The target is a heavy-metal-associated domain-containing protein from Methylobacillus.

Target sequence: MSYLHTNQVLMETKSMYVFKVNDISCNHCVQSITQAALEVDNNAKVNVDISSKTVSIESNADQALFREAITEAGYTPEQ

Starting binder: SNPMNKELRKKMIKALDKYLIQIKKKIKDGDEKMYPYEDLVLRLISKLKKDKVTEEEMELYVRQFKYIRRLMKKTPGIEDVDVDVD

The predicted pose of the binder on its target:
């Protein structure tokens, strides 16, 4: 059983995107950014760290879509 | 500065104020899911009220306004505010 699982794992990959977003300031920023990211990919794994001002997104969708979504939500991700 | 820029900003602020009134009513009624929307609206109002807004900034703020309007259209109990931003 493990050898069949190994083959399927090699065919399934996700990217991890990390954005520095210096204008994160409060807990509502977490919810706003998370909502924006989930509109790009409803299955994305999103973490917003207020203290480090970092947004981490695990997804197969294009990084540019997440950058635009965060920007449209009113935040300024670093390039 | 562009007089059309100032007039458009006034129209957008007016529309955002109308959304804000409705959002605040839902918050008062216990709908905690509205707090992120209140944050989005207040932050854009603040940006639109700056003394100087470049054309590049204005293009961005129009996109952010369209995003907010899309969210409001999807939100039950929020009346859409029809404003031409083009």
């Amino acid at each position: 059983m493990s050898y069949l699982h190994t083959n399927q794992v090699l065919m399934e990959t996700k990217s991890m995107y990390v954005f520095k977003v210096n204008d994160i300031s409060c807990n509502h920023c977490v919810q706003s950014i998370t909502q924006a990211a989930l509109e790009v990919d409803n299955n994305a794994k999103v973490n917003v760290d207020i203290s480090s001002k970092t947004v981490s997104i695990e997804s197969n969708a294009d990084q540019a879509l997440f950058r635009e979504a965060i920007t449209e939500a009113g935040y300024t991700p670093e390039q | 500065s562009n007089p059309m820029n100032k007039e458009l900003r006034k129209k957008m602020i007016k529309a955002l104020d109308k959304y804000l009134i409705q959002i605040k009513k839902k918050i008062k009624d216990g709908d905690e899911k509205m707090y992120p929307y209140e944050d989005l609206v207040l932050r854009l109002i603040s940006k639109l009220k700056k003394d100087k807004v470049t054309e590049e900034e204005m293009e961005l703020y129009v996109r952010q306004f369209k995003y907010i309007r899309r969210l409001m259209k999807k939100t039950p109990g929020i009346e859409d505010v029809d404003v031409d931003v083009d």

All structures and binding changes here are computed predictions, not laboratory observations.

## Arg63Leu/Leu71Val

Q: In the binder's third helix, Arg63 forms a salt bridge with target Glu68, and Leu71 grazes target Gln35 and Glu39. What does Arg63Leu/Leu71Val do?

A: Computed binding goes down sharply, and the binder has no reliable placement. Losing the charge pair may contribute.

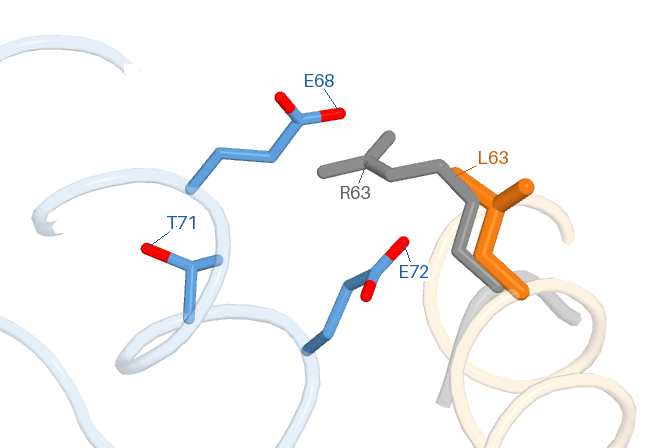
Arg63Leu near target Glu68, Thr71 and Glu72, with the old side chain gray, the new one orange and target residues blue. The close-ups each come from a single predicted structure, whose polar contacts are dashed; only those that persist from model to model count as bonds in the text.

## Leu40Phe/Arg63Met

Q: Leu40, in the binder's second helix, brushes target Ser32 and Ala73. How does Leu40Phe/Arg63Met fare?

A: It ranks far worse, again without a dependable bound position. Both variants so far remove Arg63's charge, a possible common cause.

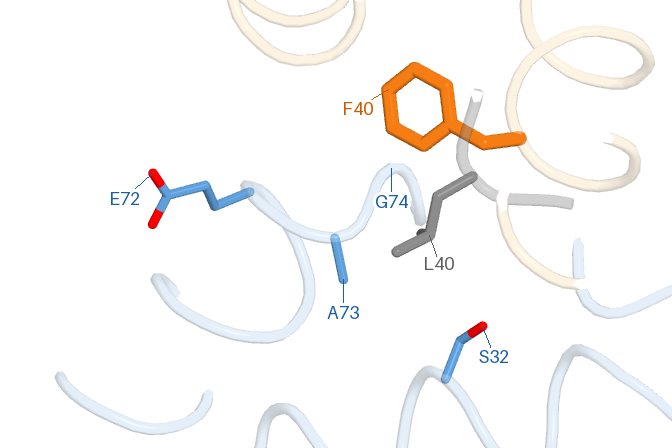
Leu40Phe beside target Ser32 and Ala73.

## Pro36Val/Asp39His

Q: In helix 2, Pro36 rests against target Gln31, and Asp39 hydrogen-bonds to target Tyr75. What about Pro36Val/Asp39His?

A: Computed binding goes up substantially, and this becomes the template. Val36 touches target Gln31 and Ser32, while His39 keeps the hydrogen bond and adds packing on target His28. Binder Tyr67 gains a hydrogen bond to target Glu39 as binder Arg70 loses its salt bridge there. Broader packing may explain the gain.

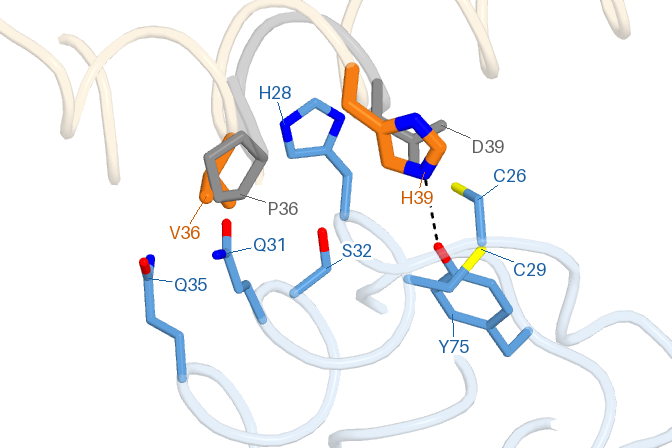
Pro36Val/Asp39His among target His28, Gln31, Ser32 and Tyr75.

## Asp29Asn/Leu40Gln

Q: Asp29, in helix 1, has no lasting target contact, and Leu40 now lies against target Ser32. Does Asp29Asn/Leu40Gln help?

A: It is predicted to boost binding and becomes the new template. Asn29 makes no steady contact, Gln40 still meets Ser32, and binder Tyr37 gains a hydrogen bond to target Gln35. An amide may suit serine's polar surroundings, though neither edit is tested alone.

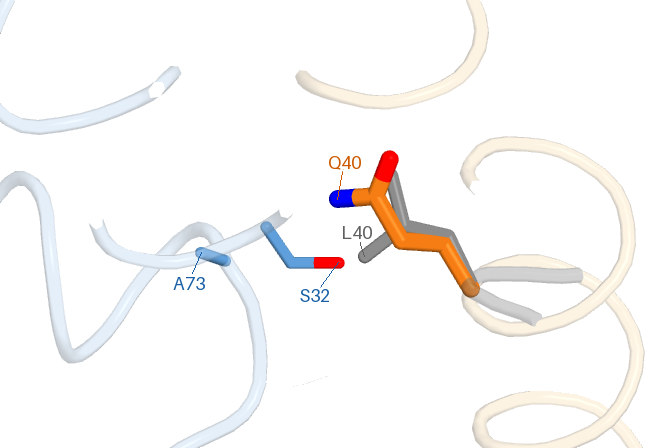
Leu40Gln next to target Ser32 and Ala73.

## His39Asp/Thr54Asp

Q: Binder His39 touches target His28 and Tyr75, while Thr54 sits in a loop with no steady contact. What follows from His39Asp/Thr54Asp?

A: The variant ranks worse, so the template stays. Asp39 reaches His28 but lacks the Tyr75 hydrogen bond. Since Asp54 also stays clear of the target, position 39 is the likelier cause.

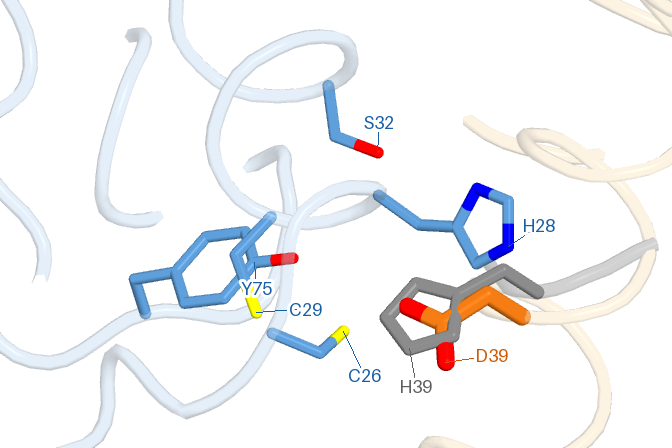
His39Asp with target His28 and Tyr75.

## His39Thr/Tyr67Lys

Q: Tyr67, in helix 3, hydrogen-bonds to target Glu39 and lies across it, Glu72 and Ala73. How does His39Thr/Tyr67Lys compare?

A: Computed binding goes down steeply. Lys67 forms a salt bridge with Glu39 but loses the ring's packing, and Thr39 misses target Tyr75. The new charge pair apparently cannot cover those losses.

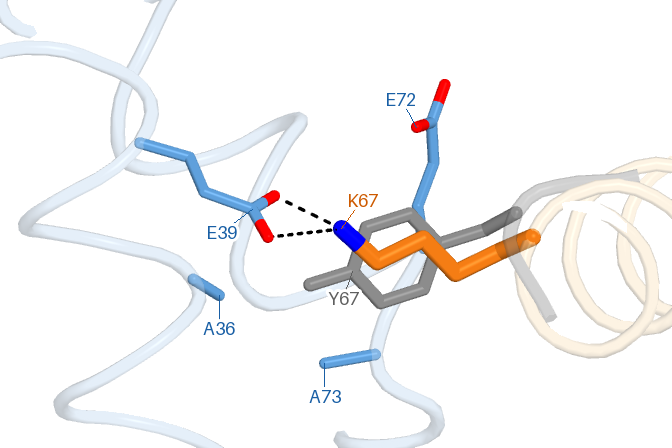
Tyr67Lys facing target Glu39, Glu72 and Ala73.

## Ile21Lys/Val36Gly

Q: Ile21, in helix 1, lacks steady target contact, whereas Val36 sits against target Gln31 and Ser32. What does Ile21Lys/Val36Gly change?

A: It ranks about the same and is not kept. Lys21 stays clear and Gly36 only skims the surface. New hydrogen bonds may compensate, from binder Lys33's backbone to target Gln31 and from binder Gln40 to target Ala73's backbone.

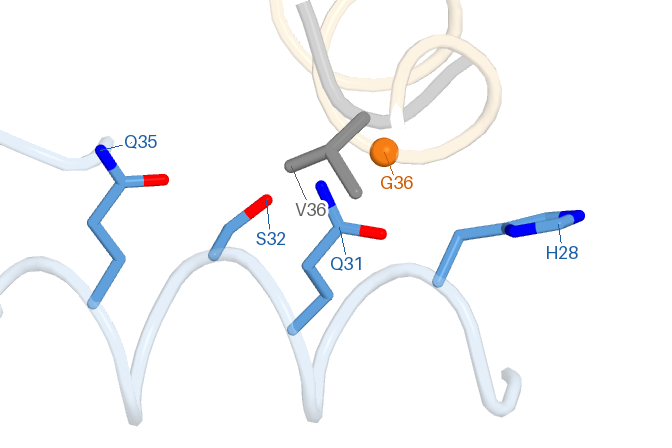
Val36Gly near target His28, Gln31 and Ser32.

## Tyr35Phe/Lys47Glu

Q: In helix 2, Tyr35 grazes target His28, and Lys47 hydrogen-bonds to target Gly74's backbone. What comes of Tyr35Phe/Lys47Glu?

A: It is predicted to diminish binding greatly. Phe35 settles against His28, but Glu47 loses contact, probably because a carboxylate cannot donate a hydrogen bond to a backbone carbonyl.

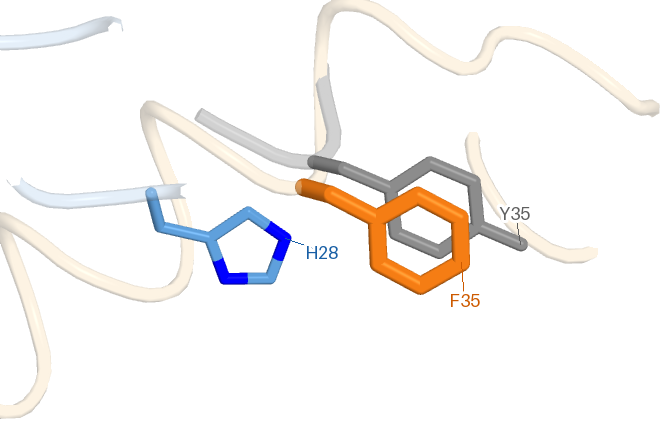
Tyr35Phe beside target His28.

## Lys47Arg/Leu60Lys

Q: Lys47Arg/Leu60Lys replaces Gly74's lysine partner and a helix 3 leucine that brushes target Thr71. How does it rank?

A: Far worse. Arg47 keeps the hydrogen bond and adds a salt bridge to target Asp23, while Lys60 grazes target Thr76. However, binder Gln64 loses target Thr71 and Glu72, and binder Tyr37 loses target Gln35, which may outweigh the addition.

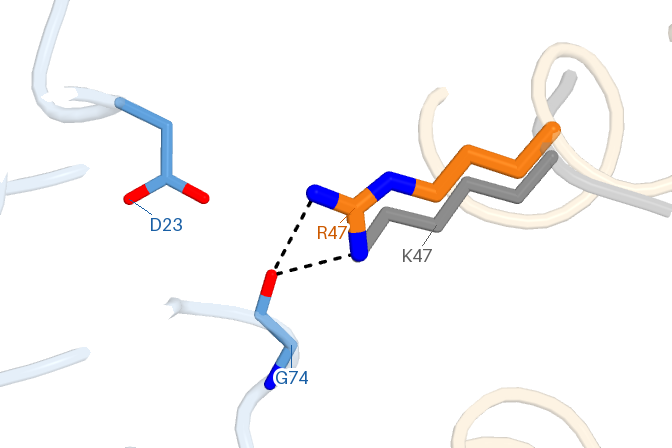
Lys47Arg with target Asp23 and Gly74.

## Arg43Ile/Arg63Asn

Q: Arg43, in helix 2, forms a salt bridge with target Asp23, hydrogen-bonds to target Gly74's backbone and leans on target Tyr75. Arg63 now only skims the target. What about Arg43Ile/Arg63Asn?

A: Computed binding goes down heavily. Asn63 remains marginal, and Ile43 keeps none of arginine's contacts, likely lacking both the reach and the charge.

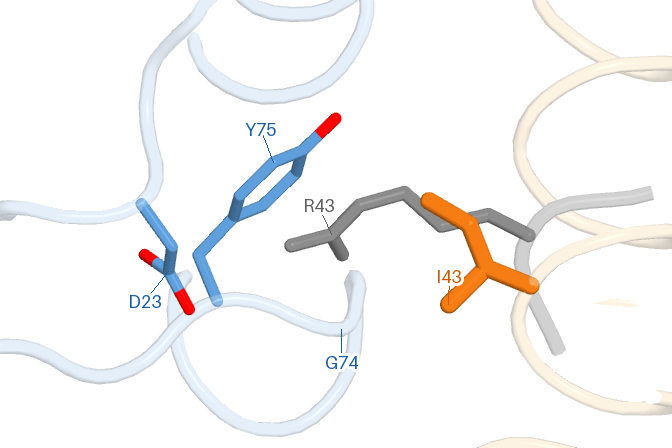
Arg43Ile opposite target Asp23, Gly74 and Tyr75.

## Lys33Glu/Gln40Glu

Q: In helix 2, Lys33 brushes target Gln35, and Gln40 rests on target Ser32. What is the effect of Lys33Glu/Gln40Glu?

A: The pair ranks much worse. Glu33 loses contact and Glu40 gains a hydrogen bond to Ser32, but binder Tyr67 leaves target Glu39. Extra negative charge may sit poorly against this acidic face.

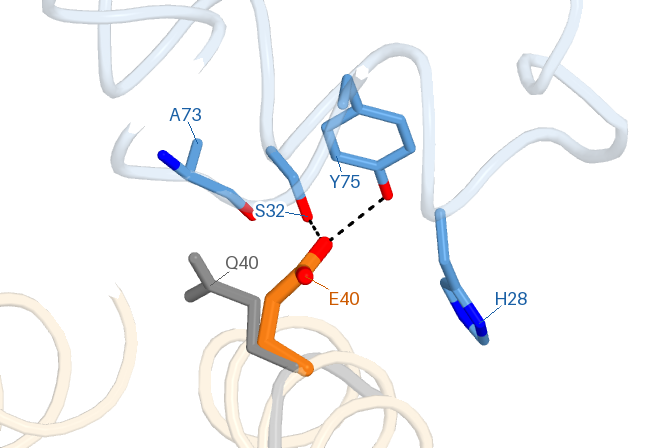
Gln40Glu near target Ser32 and Ala73.

## Gln40Leu/Arg43Ala

Q: Gln40Leu/Arg43Ala restores the original leucine beside target Ser32 and shortens the partner of target Asp23, Gly74 and Tyr75. What happens?

A: It is predicted to diminish binding severely. Leu40 still meets Ser32, but Ala43 has no lasting contact, again pointing to arginine's importance.

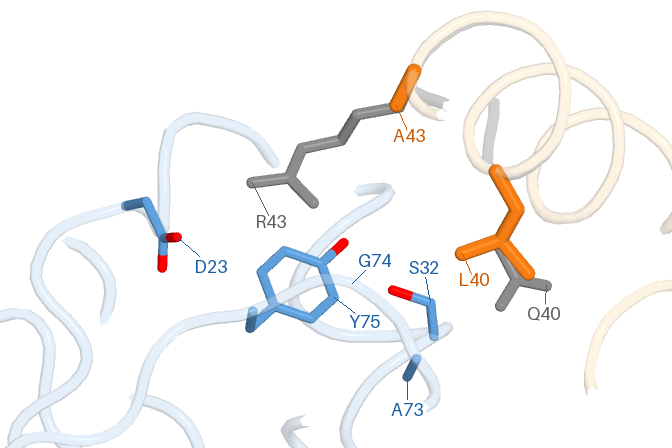
Gln40Leu/Arg43Ala with target Asp23, Ser32, Gly74 and Tyr75.

## His39Gln/Gln64His

Q: Gln64, in helix 3, hydrogen-bonds to target Thr71's backbone and touches target Glu72 and Gly74. How does His39Gln/Gln64His do?

A: Computed binding goes down a long way. His64 bonds to target Ala73's backbone instead, Gln39 misses target Tyr75, and binder Tyr67 leaves target Glu39. Either edit could be responsible.

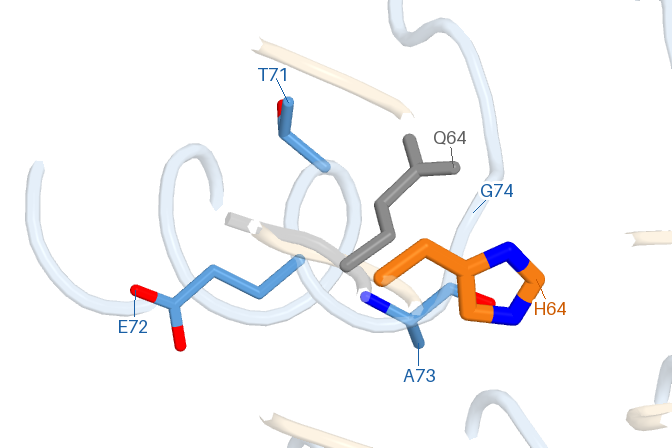
Gln64His along target Thr71, Glu72, Ala73 and Gly74.

## His39Asp/Gln64Asn

Q: What if His39Asp/Gln64Asn puts smaller side chains at those same sites, facing target Tyr75 and Thr71?

A: The variant ranks worse. Asn64 hydrogen-bonds to the backbone of target Thr71 and Glu72 but loses glutamine's packing. Asp39 again misses Tyr75, which could itself account for the decline.

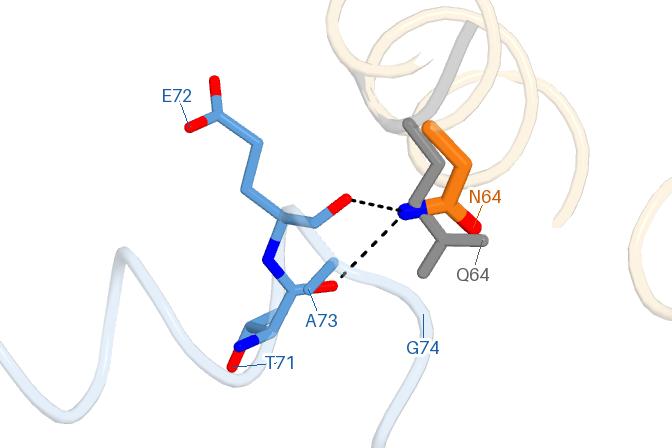
Gln64Asn beside target Thr71, Glu72 and Gly74.

## Lys33Gly/Lys47Tyr

Q: Lys33Gly/Lys47Tyr replaces the lysines that brush target Gln35 and bond to target Gly74. What is the result?

A: Computed binding goes down markedly. Gly33 has no steady contact, Tyr47 merely grazes Gly74, and binder Gln64 and Tyr67 lose hydrogen bonds. A rigid ring may be unable to reach the backbone as lysine does.

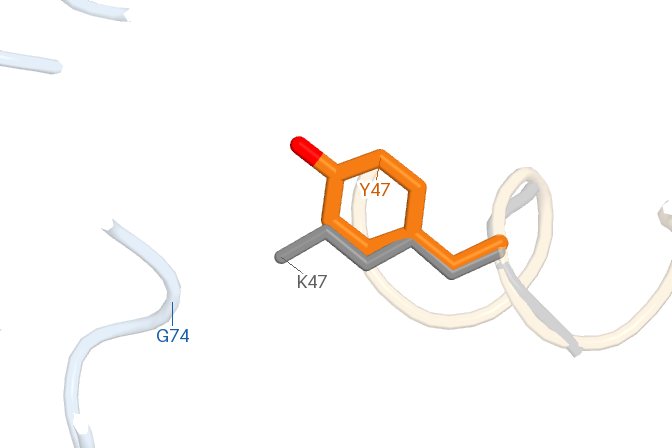
Lys47Tyr next to target Gly74.

## Val36Phe/Leu60Thr

Q: Binder Val36 contacts target Gln31 and Ser32, and Leu60 lightly touches target Thr71. Where does Val36Phe/Leu60Thr land?

A: It ranks far worse. Thr60 remains peripheral, Phe36 keeps only Gln31, and binder Tyr67 loses target Glu39. The bulky ring may shift the binder's seating.

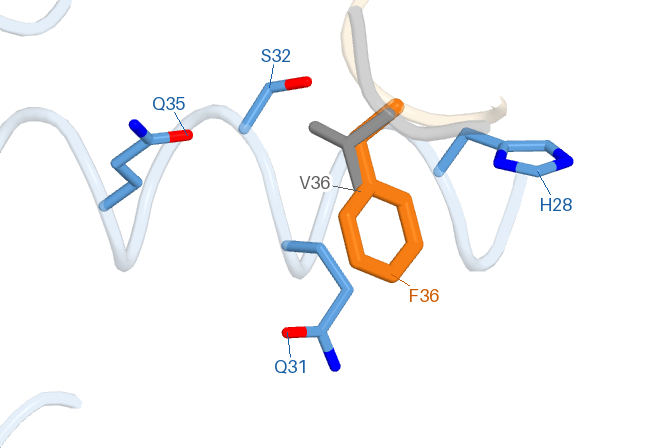
Val36Phe against target Gln31 and Ser32.

## Lys33Met/Gln40Lys

Q: How does Lys33Met/Gln40Lys fare, replacing the residues that graze target Gln35 and rest on target Ser32?

A: It is predicted to diminish binding considerably. Met33 loses contact, yet Lys40 keeps its packing and hydrogen-bonds to Ser32 and Gln35. The contacts don't explain this drop.

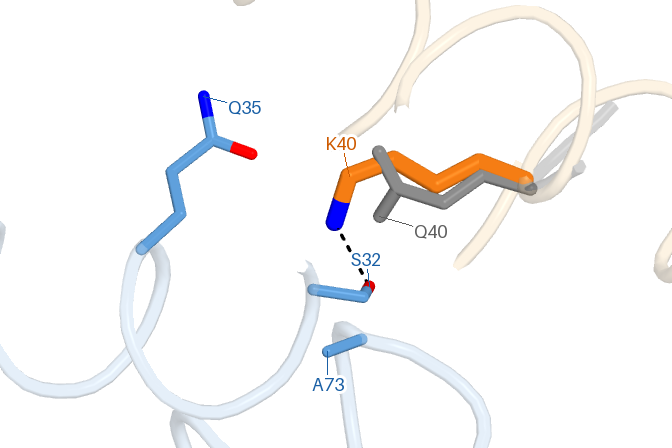
Gln40Lys with target Ser32 and Gln35.

## Arg43Glu/Tyr67Trp

Q: Arg43Glu/Tyr67Trp reverses the charge facing target Asp23 and enlarges the ring lying on target Glu39, Glu72 and Ala73. What does it do?

A: Computed binding goes down sharply. Trp67 keeps the Glu39 hydrogen bond and reaches target Ala36, but Glu43 only brushes target Tyr75. Loss of the arginine, perhaps with repulsion from Asp23, may mask any benefit of tryptophan.

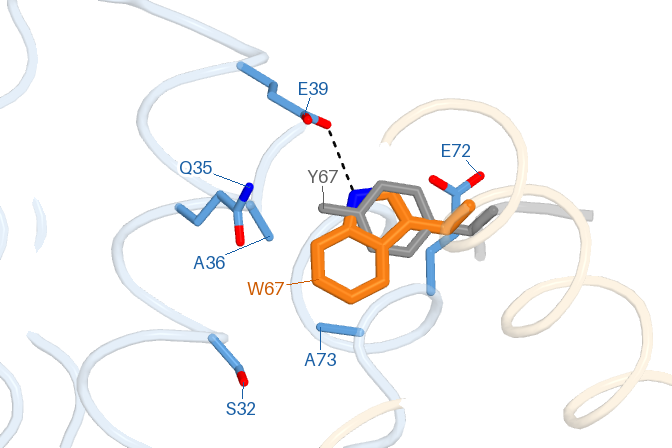
Tyr67Trp among target Ala36, Glu39, Glu72 and Ala73.

## What this target wants

The best design carries Asp29Asn/Pro36Val/Asp39His/Leu40Gln. It ranks far better than the start, with a confidently predicted interface.

Final binder: SNPMNKELRKKMIKALDKYLIQIKKKIKNGDEKMYVYEHQVLRLISKLKKDKVTEEEMELYVRQFKYIRRLMKKTPGIEDVDVDVD

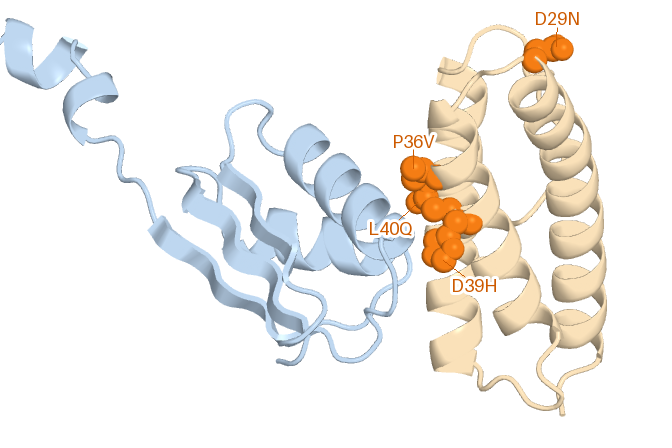
The final complex, with the target pale blue, the binder pale orange and side chains that differ from the start as orange spheres.

Because edits came in pairs, each position's role is inferred. On binder helix 2, the predictions favor a long, positive Arg43 for target Asp23, Gly74 and Tyr75, and a flexible donor, Lys47, for Gly74's backbone. They favor His39 spanning target His28 and Tyr75, a small residue at 36 near target Gln31 and Ser32, and neutral, polar Gln40 by Ser32. Binder Tyr37 adds a hydrogen bond to target Gln35.

On helix 3, they favor Gln64's amide at target Thr71's backbone and Tyr67's ring and hydroxyl over target Glu39, Glu72 and Ala73, with binder Arg70 pairing with Glu72.

The predictions argue against acidic residues at binder positions 39, 40, 43 and 47, bulk at 36, and gaining a new polar contact at the expense of established ones.